# Nanobody Replacements Against a YXWGXW Repeat Protein

The target is a YXWGXW repeat-containing protein from Calditrichota.

Target sequence: MKKLSFYIVALIFLSGAFMPARAQIVVKTKPLRPRVVVIKPAQPGSNYVWIAGHWVVKNHRYVWKKGRWVKARPHQKWLNGHWKKNRRGWVWVPGRWMKI

Starting nanobody, numbered sequentially along the chain: QVQLVESGGGLVQAGDSLRLSCAASGRTSSIKVMAWFRQAPGKEREFVAAIDSSDGTLYYADSVRGRFTISKDNAKNTVNLRMNSLKSEDTAIYYCAATLRDDEPYLDRPSLYDYWGQGTQVTVSS

A model of the two together, with the target as the first chain:
């Protein structure tokens, strides 16, 4: 396991424990988002996609992150995050880019 | 350090329009969000509208959606609130607010805003 692919797999697992170490937290009640009506600014260009407002985990709690335009990734579309119910409550599933 | 000065308040009749302005000075390039709040007598300060300085996203309280328009003049560091179809319920002191924080979870909460103007009175007679 000394090839570059082993390094990438090990870094992905270590980065999985290290970099995407988002504290996955389960809450009994979904947190309240800001009570605002959002008017998106004009799309900056046809190669931009709107990332809707969403939750991130910071210091072991869900914190709201407001929406924004980002550049699209070639041959990918953005899927917004969503709440998922499991046996113990609710967990936020983060948004992701999906290959088309 | 940011200073905010509101102007444009006054006495109007129901159905009238009014335009408020908020001039920002000091470290204006560090401002992330500018907002309007209002406080009626005997009530808590409530969110009215906000604009994200970075991308121009607009935010409105549901009670003013479609009647009020927030806009920003970046050259003058001025945020405007055009208020149409005013109602007696819109009578309040209107405050301009700004925050320098870049992870703004709750734009509709006064506690997120570090800088406030002195306020301008809007009175809507029926």
């Amino acid at each position: 396991m000394k090839k570059l692919s082993f390094y990438i797999v090990a870094l992905i697992f270590l980065s999985g424990a290290f970099m995407p170490a988002r504290a996955q937290i389960v809450v009994k009640t979904k947190p309240l988002r800001p009570r605002v009506v959002v008017i998106k600014p004009a799309q900056p260009g046809s190669n931009y996609v709107w990332i809707a407002g969403h939750w991130v985990v910071k210091n072991h709690r869900y914190v709201w992150k407001k929406g924004r335009w980002v550049k699209a990734r070639p041959h990918q579309k953005w899927l917004n995050g969503h709440w998922k119910k499991n046996r113990r409550g609710w967990v936020w599933v983060p948004g992701r880019w999906m290959k088309i | 350090q940011v200073q905010l000065v509101e102007s444009g308040g006054g006495l109007v009749q129901a159905g009238d329009s009014l335009r408020l302005s908020c001039a920002a000075s000091g470290r204006t390039s560090s401002i992330k969000v500018m907002a309007w709040f209002r406080q009626a007598p005997g009530k808590e300060r409530e969110f009215v509208a906000a604009i994200d300085s970075s991308d121009g996203t607009l935010y409105y309280a549901d009670s003013v959606r479609g009647r009020f328009t927030i806009s920003k003049d970046n050259a003058k560091n001025t945020v405007n609130l055009r208020m149409n179809s005013l109602k007696s319920e819109d009578t309040a002191i209107y405050y301009c607010a700004a925050t320098l924080r870049d992870d703004e979870p709750y734009l509709d909460r006064p506690s997120l805003y570090d800088y406030w103007g002195q306020g301008t009175q809007v009175t809507v007679s029926s």

All structures and binding effects here, however plausible, are computed rather than measured.

## The CDR2 and CDR3 contacts

Problem: How does the starting nanobody respond to Gly56Asn + Pro105Leu?

Solution: The variant ranks better and becomes the working design. In CDR2, Asn56 only grazes target Pro41, as glycine does. In CDR3, Pro105 rests against target Val63 and Trp64, whereas leucine just brushes Trp64, and binder Glu104 gains a salt bridge to target Lys58. Removing proline may let the loop adjust, but neither replacement can be credited alone.

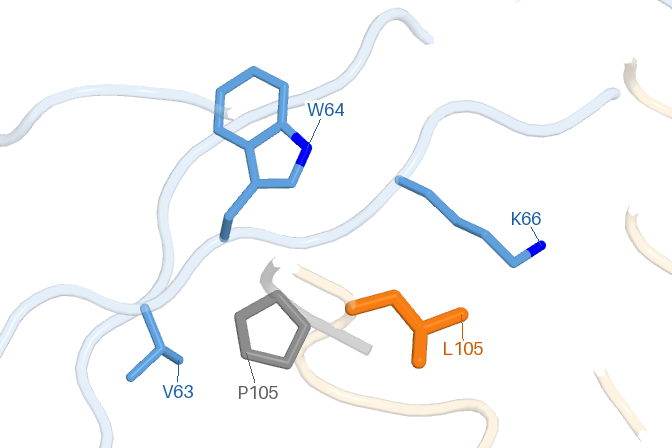
Pro105Leu, old side chain gray and new orange, with target Val63, Trp64 and Lys66 in blue. Throughout, dashed lines are the polar contacts of just the one model drawn; the description keeps to bonds found in a majority of the models.

Problem: What does Thr57Val do in CDR2?

Solution: Computed binding drops sharply. Thr57 lies against target Pro41, but with valine no reliable complex emerges. The side chains are similar in size, so losing the hydroxyl may matter, though the contacts do not show why.

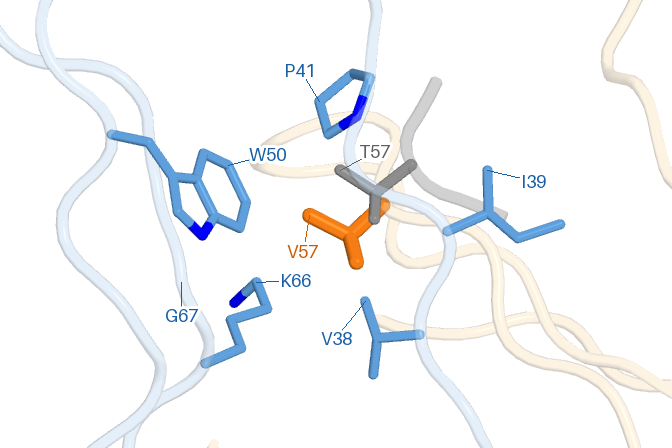
Thr57Val near target Pro41 and Trp50.

Problem: How does Thr57Met + Leu58Tyr + Glu104Phe fare?

Solution: It ranks far lower, with no dependable binding geometry. The original residues meet target Pro41, Ile39 and Lys58, respectively. Phenylalanine cannot keep the salt bridge, and the larger CDR2 side chains may crowd the interface.

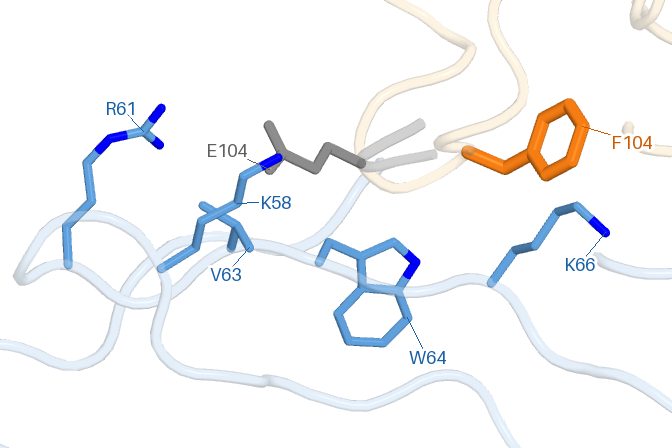
Glu104Phe overlaid on the earlier pose, near target Lys58 and Trp64.

Problem: What follows from Asp52Ser + Leu58Ile + Asp108Asn?

Solution: The calculation favors this variant, and all three replacements carry forward. Ile58 preserves the backbone hydrogen bond and packing with target Ile39. Asn108 keeps aspartate's contact with target Val36, but not those with Pro34 and the Arg35 backbone.

Position 52 gives up its salt bridge to target Lys66, while binder Asp102 gains one. Binder Glu104 leaves target Lys58 to hydrogen-bond with Trp64 and lie against Lys66. This reorganization may outweigh the packing lost by binder Tyr59 and Tyr106.

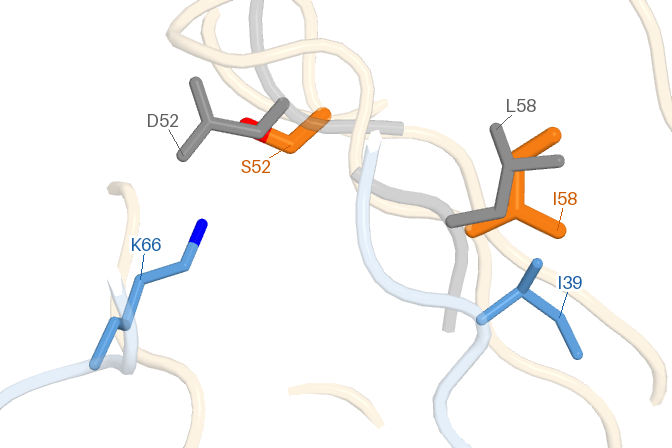
Leu58Ile and Asp52Ser with target Ile39 and Lys66.

Problem: Where does Asp102Glu + Glu104Gln rank?

Solution: Far below the working design, and its placement on the target is uncertain. Asp102 pairs with target Lys66, and Glu104 contacts both that lysine and Trp64. Lengthening one acid while neutralizing the other plausibly upsets this arrangement.

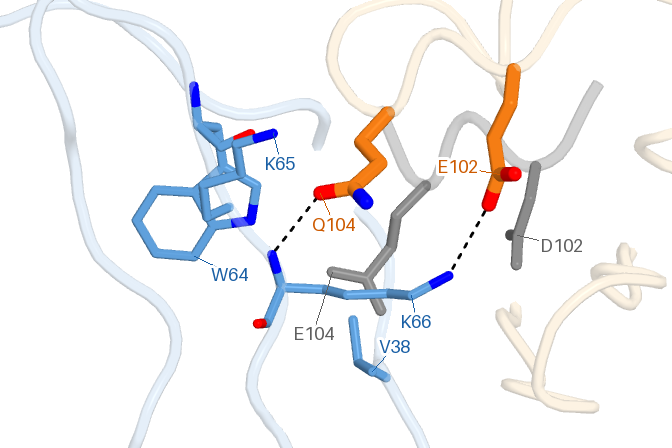
Asp102Glu and Glu104Gln near target Trp64 and Lys66.

## Around target Pro41, Trp50 and Lys66

Problem: What is the effect of Thr57Ile?

Solution: Computed binding goes up, and Ile57 joins the working design. Threonine by now only skims target Val38, Ile39, Pro41 and Lys66. Isoleucine settles against Pro41 and Trp50, probably burying more of their nonpolar rings.

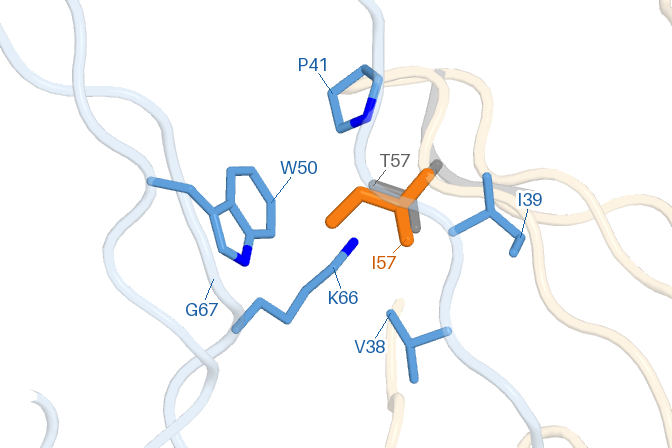
Thr57Ile among target Val38, Pro41 and Trp50.

Problem: How does the calculation treat Asp55Glu + Asn56Ala + Leu105Ile?

Solution: The variant is strongly disfavored and yields no trustworthy complex. In the working design, Asp55 forms a salt bridge with target Lys66, Asn56 grazes Pro41, and Leu105 nestles against Arg33, Trp55 and Trp64. Charge at 55 and hydrophobicity at 105 are conserved, so shape may be the issue, although alanine could also contribute.

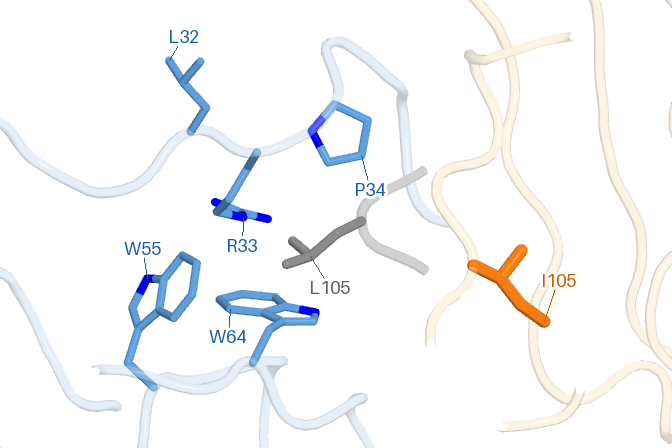
Leu105Ile overlaid on the earlier pose, near target Arg33, Trp55 and Trp64.

Problem: What happens with Ile57Val?

Solution: It ranks much worse. Valine retains the contact with target Pro41 but loses Trp50, and a new hydrogen bond from binder Tyr59 to target Lys66 does not compensate. Isoleucine's extra carbon appears to supply useful reach.

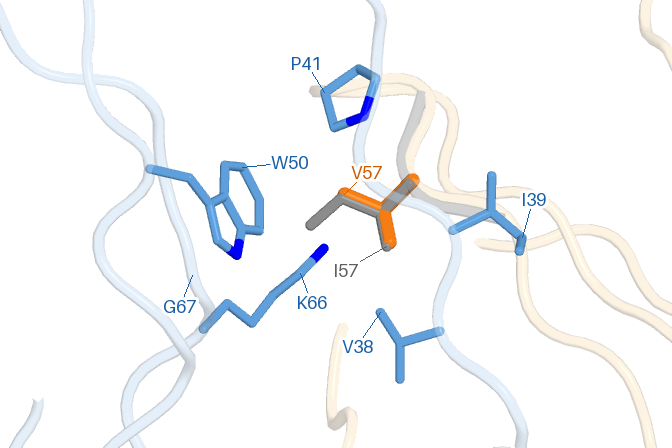
Ile57Val near target Pro41, Trp50 and Lys66.

Problem: How does Ile57Leu + Ile58Leu compare?

Solution: The pair is predicted to destabilize the complex greatly. Leu57 still meets target Pro41 and Trp50, and also touches Lys66. Leu58 keeps the backbone bond to target Ile39 but loses its packing there, while binder Asn108 loses a regained contact with target Pro34. Branching may matter, but leucine at 58 does pack in the starting design, so the effect seems to depend on its neighbors.

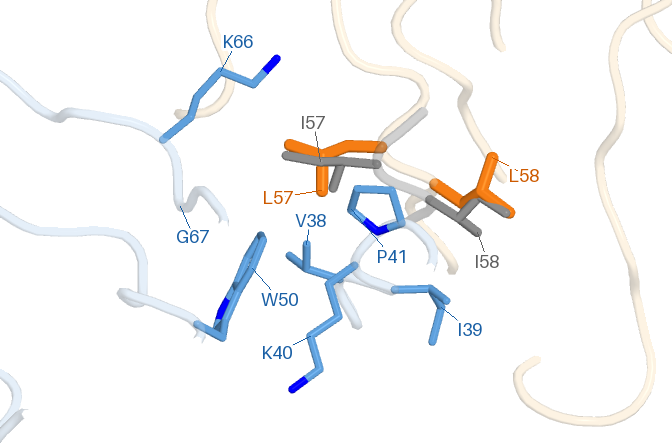
Ile57Leu and Ile58Leu with target Ile39, Pro41 and Trp50.

Problem: What does Ser52Arg do?

Solution: Computed binding falls steeply, leaving no credible docked arrangement. Ser52 now hydrogen-bonds to target Lys66. Arginine would put a bulky positive group beside that lysine, likely causing repulsion or crowding.

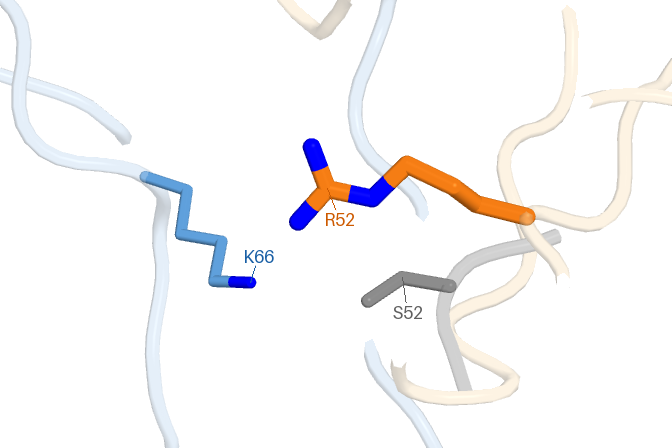
Ser52Arg beside target Lys66.

## Around target Val36, Trp55 and Trp64

Problem: How does Leu107Val in CDR3 fare?

Solution: It ranks higher and is kept in the working design. Leucine has no consistent target contact, whereas valine sits against target Val36. The shorter, beta-branched side chain apparently fits this nonpolar spot more readily.

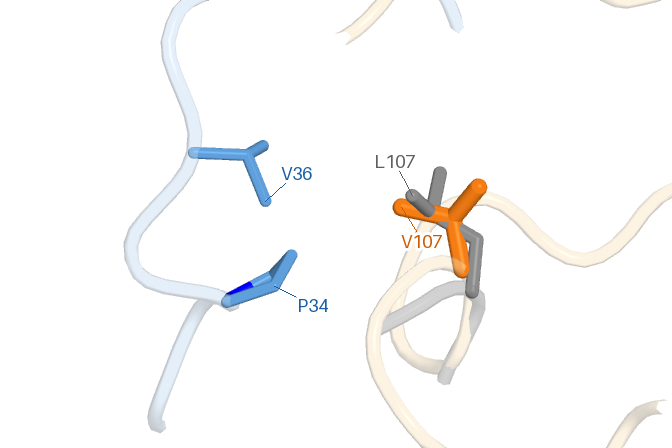
Leu107Val with target Pro34 and Val36.

Problem: What follows from Leu105Thr?

Solution: The calculation heavily disfavors it. Leucine spans target Arg33, Trp55 and Trp64, while threonine keeps only Trp64, adding a hydrogen bond to its backbone. Binder Glu104 takes over Asp102's salt bridge to target Lys66 and loses its own hydrogen bond to Trp64. Although binder Tyr106 gains contact with target Pro34, the new interactions seem a poor exchange for leucine's broad packing.

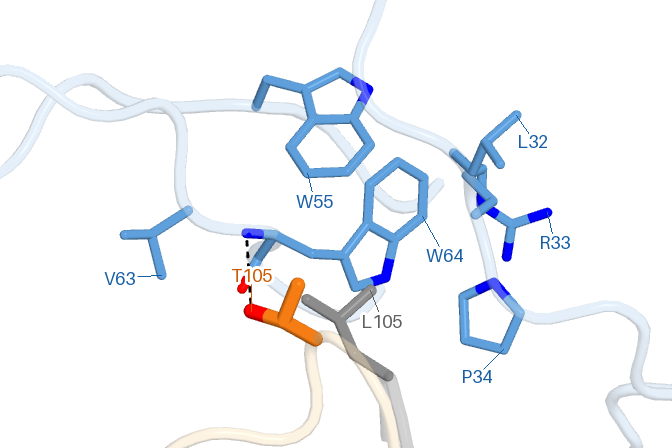
Leu105Thr among target Arg33, Trp55 and Trp64.

Problem: Where does Ser52Arg + Ser54Gly + Leu105Lys rank?

Solution: Much lower, with no well-defined complex. Ser52 loses the hydroxyl that bonds to target Lys66, which Ser54 only brushes, and lysine at 105 would bring positive charge near target Arg33. Ser52Arg is already strongly disfavored alone, so this says little about the other replacements.

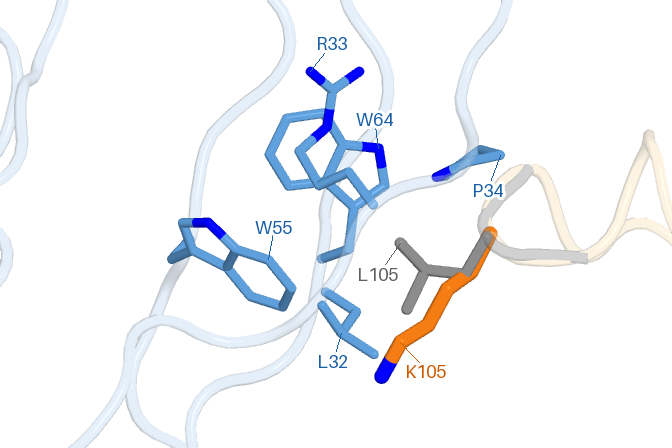
Leu105Lys overlaid on the earlier pose, near target Arg33, Trp55 and Trp64.

Problem: What is the effect of Asp55Ile + Ile58Pro + Asp103Asn?

Solution: A large destabilization is predicted, and the nanobody cannot be placed reliably. Isoleucine cannot reproduce Asp55's salt bridge to target Lys66. Proline lacks an amide hydrogen and may disrupt Ile58's backbone pairing with target Ile39. Asp103 has no stable target partner, making it a less likely cause.

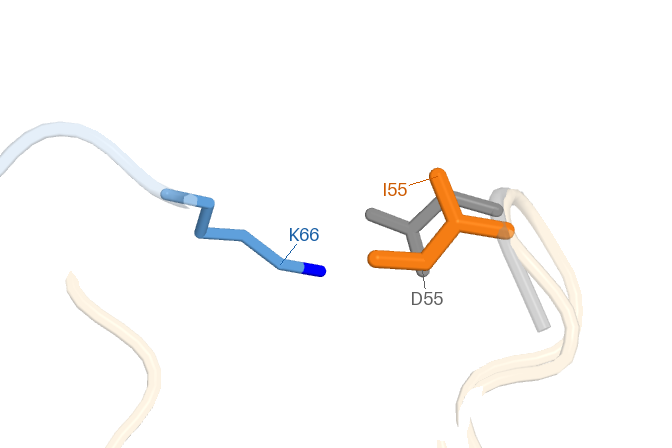
Asp55Ile overlaid on the earlier pose, beside target Lys66.

Problem: How does Leu105Met compare?

Solution: It ranks worse, though less severely than threonine. Methionine retains target Trp55 and Trp64 and trades Arg33 for Pro34, while binder Asp102 loses its packing against target Lys66. Covering both tryptophans may limit the cost, but leucine's branched shape seems the closer fit.

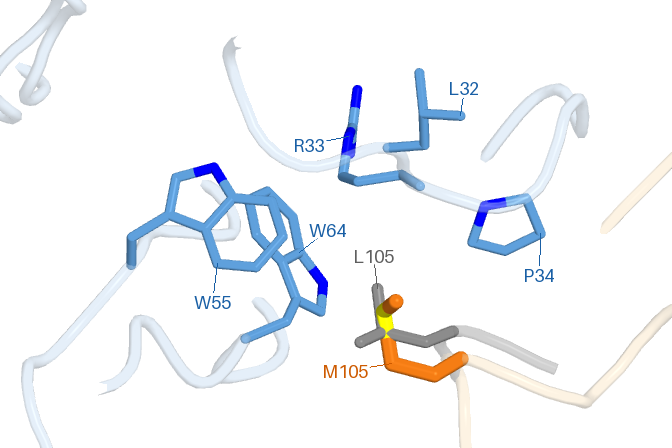
Leu105Met among target Pro34, Trp55 and Trp64.

## Along the target strand, Val37 to Ile39

Problem: What happens with Tyr59His + Leu105Phe?

Solution: Computed binding goes far down, and the bound geometry is unresolved. Tyr59 covers target Val36 and Val38, which the smaller, more polar histidine may do poorly. Phenylalanine may be too bulky for leucine's place beside target Trp55 and Trp64. Either could be responsible.

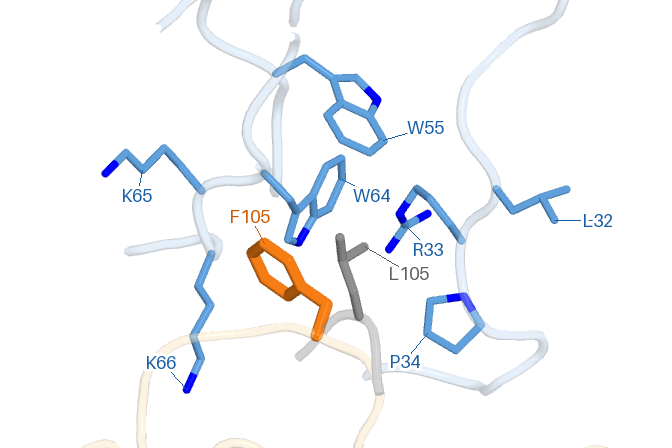
Leu105Phe overlaid on the earlier pose, near target Trp55 and Trp64.

Problem: What does Tyr59Gln do?

Solution: It is strongly disfavored by the calculation, which finds no convincing complex. This lone replacement suggests that target Val36 and Val38 suit tyrosine's broad ring much better than a flexible polar amide.

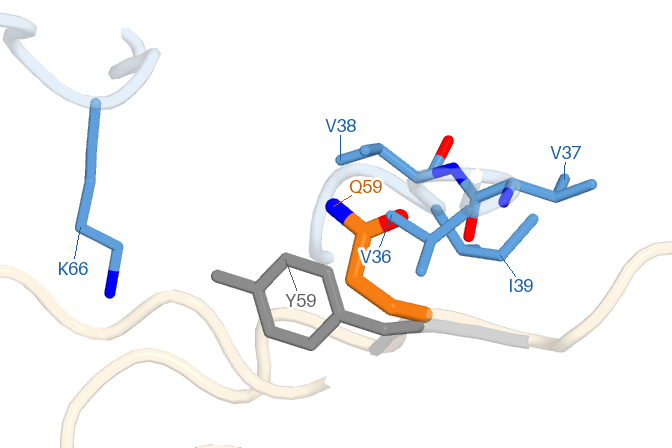
Tyr59Gln overlaid on the earlier pose, near target Val36 and Val38.

Problem: How does Ile58Trp + Asp102Glu + Glu104Phe fare?

Solution: The variant ranks far worse and has no reliable bound structure. Tryptophan may overfill Ile58's space beside target Ile39, glutamate may misalign the salt bridge to target Lys66, and phenylalanine's side chain cannot replace the hydrogen bond to target Trp64. Their effects cannot be separated.

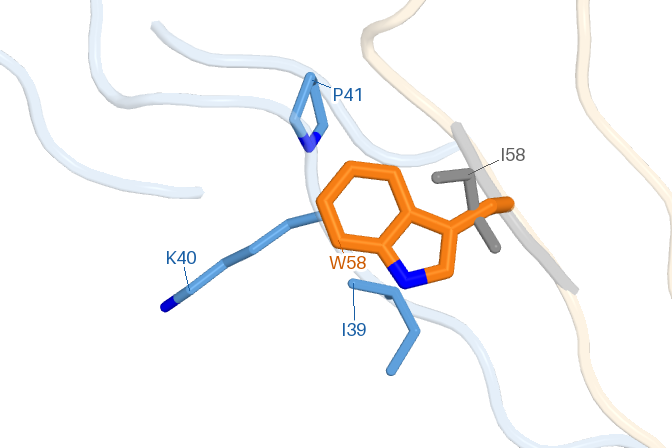
Ile58Trp overlaid on the earlier pose, near target Ile39, Lys40 and Pro41.

## The whole interface

The best design carries Asp52Ser + Gly56Asn + Thr57Ile + Leu58Ile + Pro105Leu + Leu107Val + Asp108Asn. It ranks far better than the start, and its interface is predicted with confidence.

Final sequence: QVQLVESGGGLVQAGDSLRLSCAASGRTSSIKVMAWFRQAPGKEREFVAAISSSDNIIYYADSVRGRFTISKDNAKNTVNLRMNSLKSEDTAIYYCAATLRDDELYVNRPSLYDYWGQGTQVTVSS

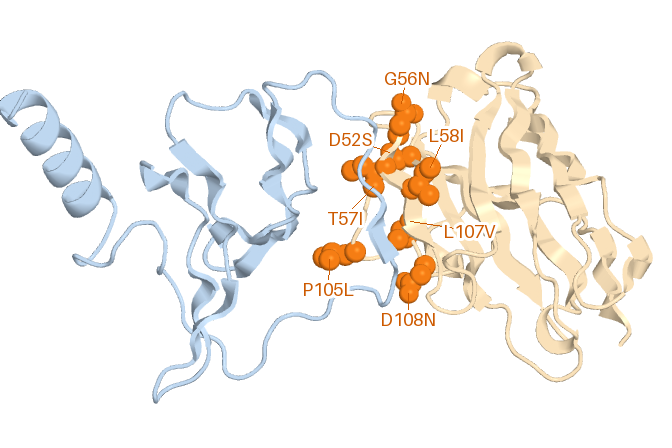
The final complex, target pale blue and binder pale orange, with changed side chains as orange spheres.

The predictions favor a binder that pairs with the target strand, through backbone hydrogen bonds from Ile58 to target Ile39 and from Tyr60 to target Val37. Around this pairing they favor closely fitted nonpolar groups: Ile57 reaching target Pro41 and Trp50, Tyr59's ring over target Val36 and Val38, Val107 against target Val36, and Leu105 across target Arg33, Trp55 and Trp64.

Near target Lys66, they favor a small hydrogen-bonding residue at 52, short acids at 55 and 102, and Glu104, which also bonds to target Trp64. They argue against arginine at 52, valine at 57, glutamine at 59, and threonine or methionine at 105. Proline or aromatics at 58 and loss of the acid at 104 also look unfavorable, though these appear only alongside other replacements.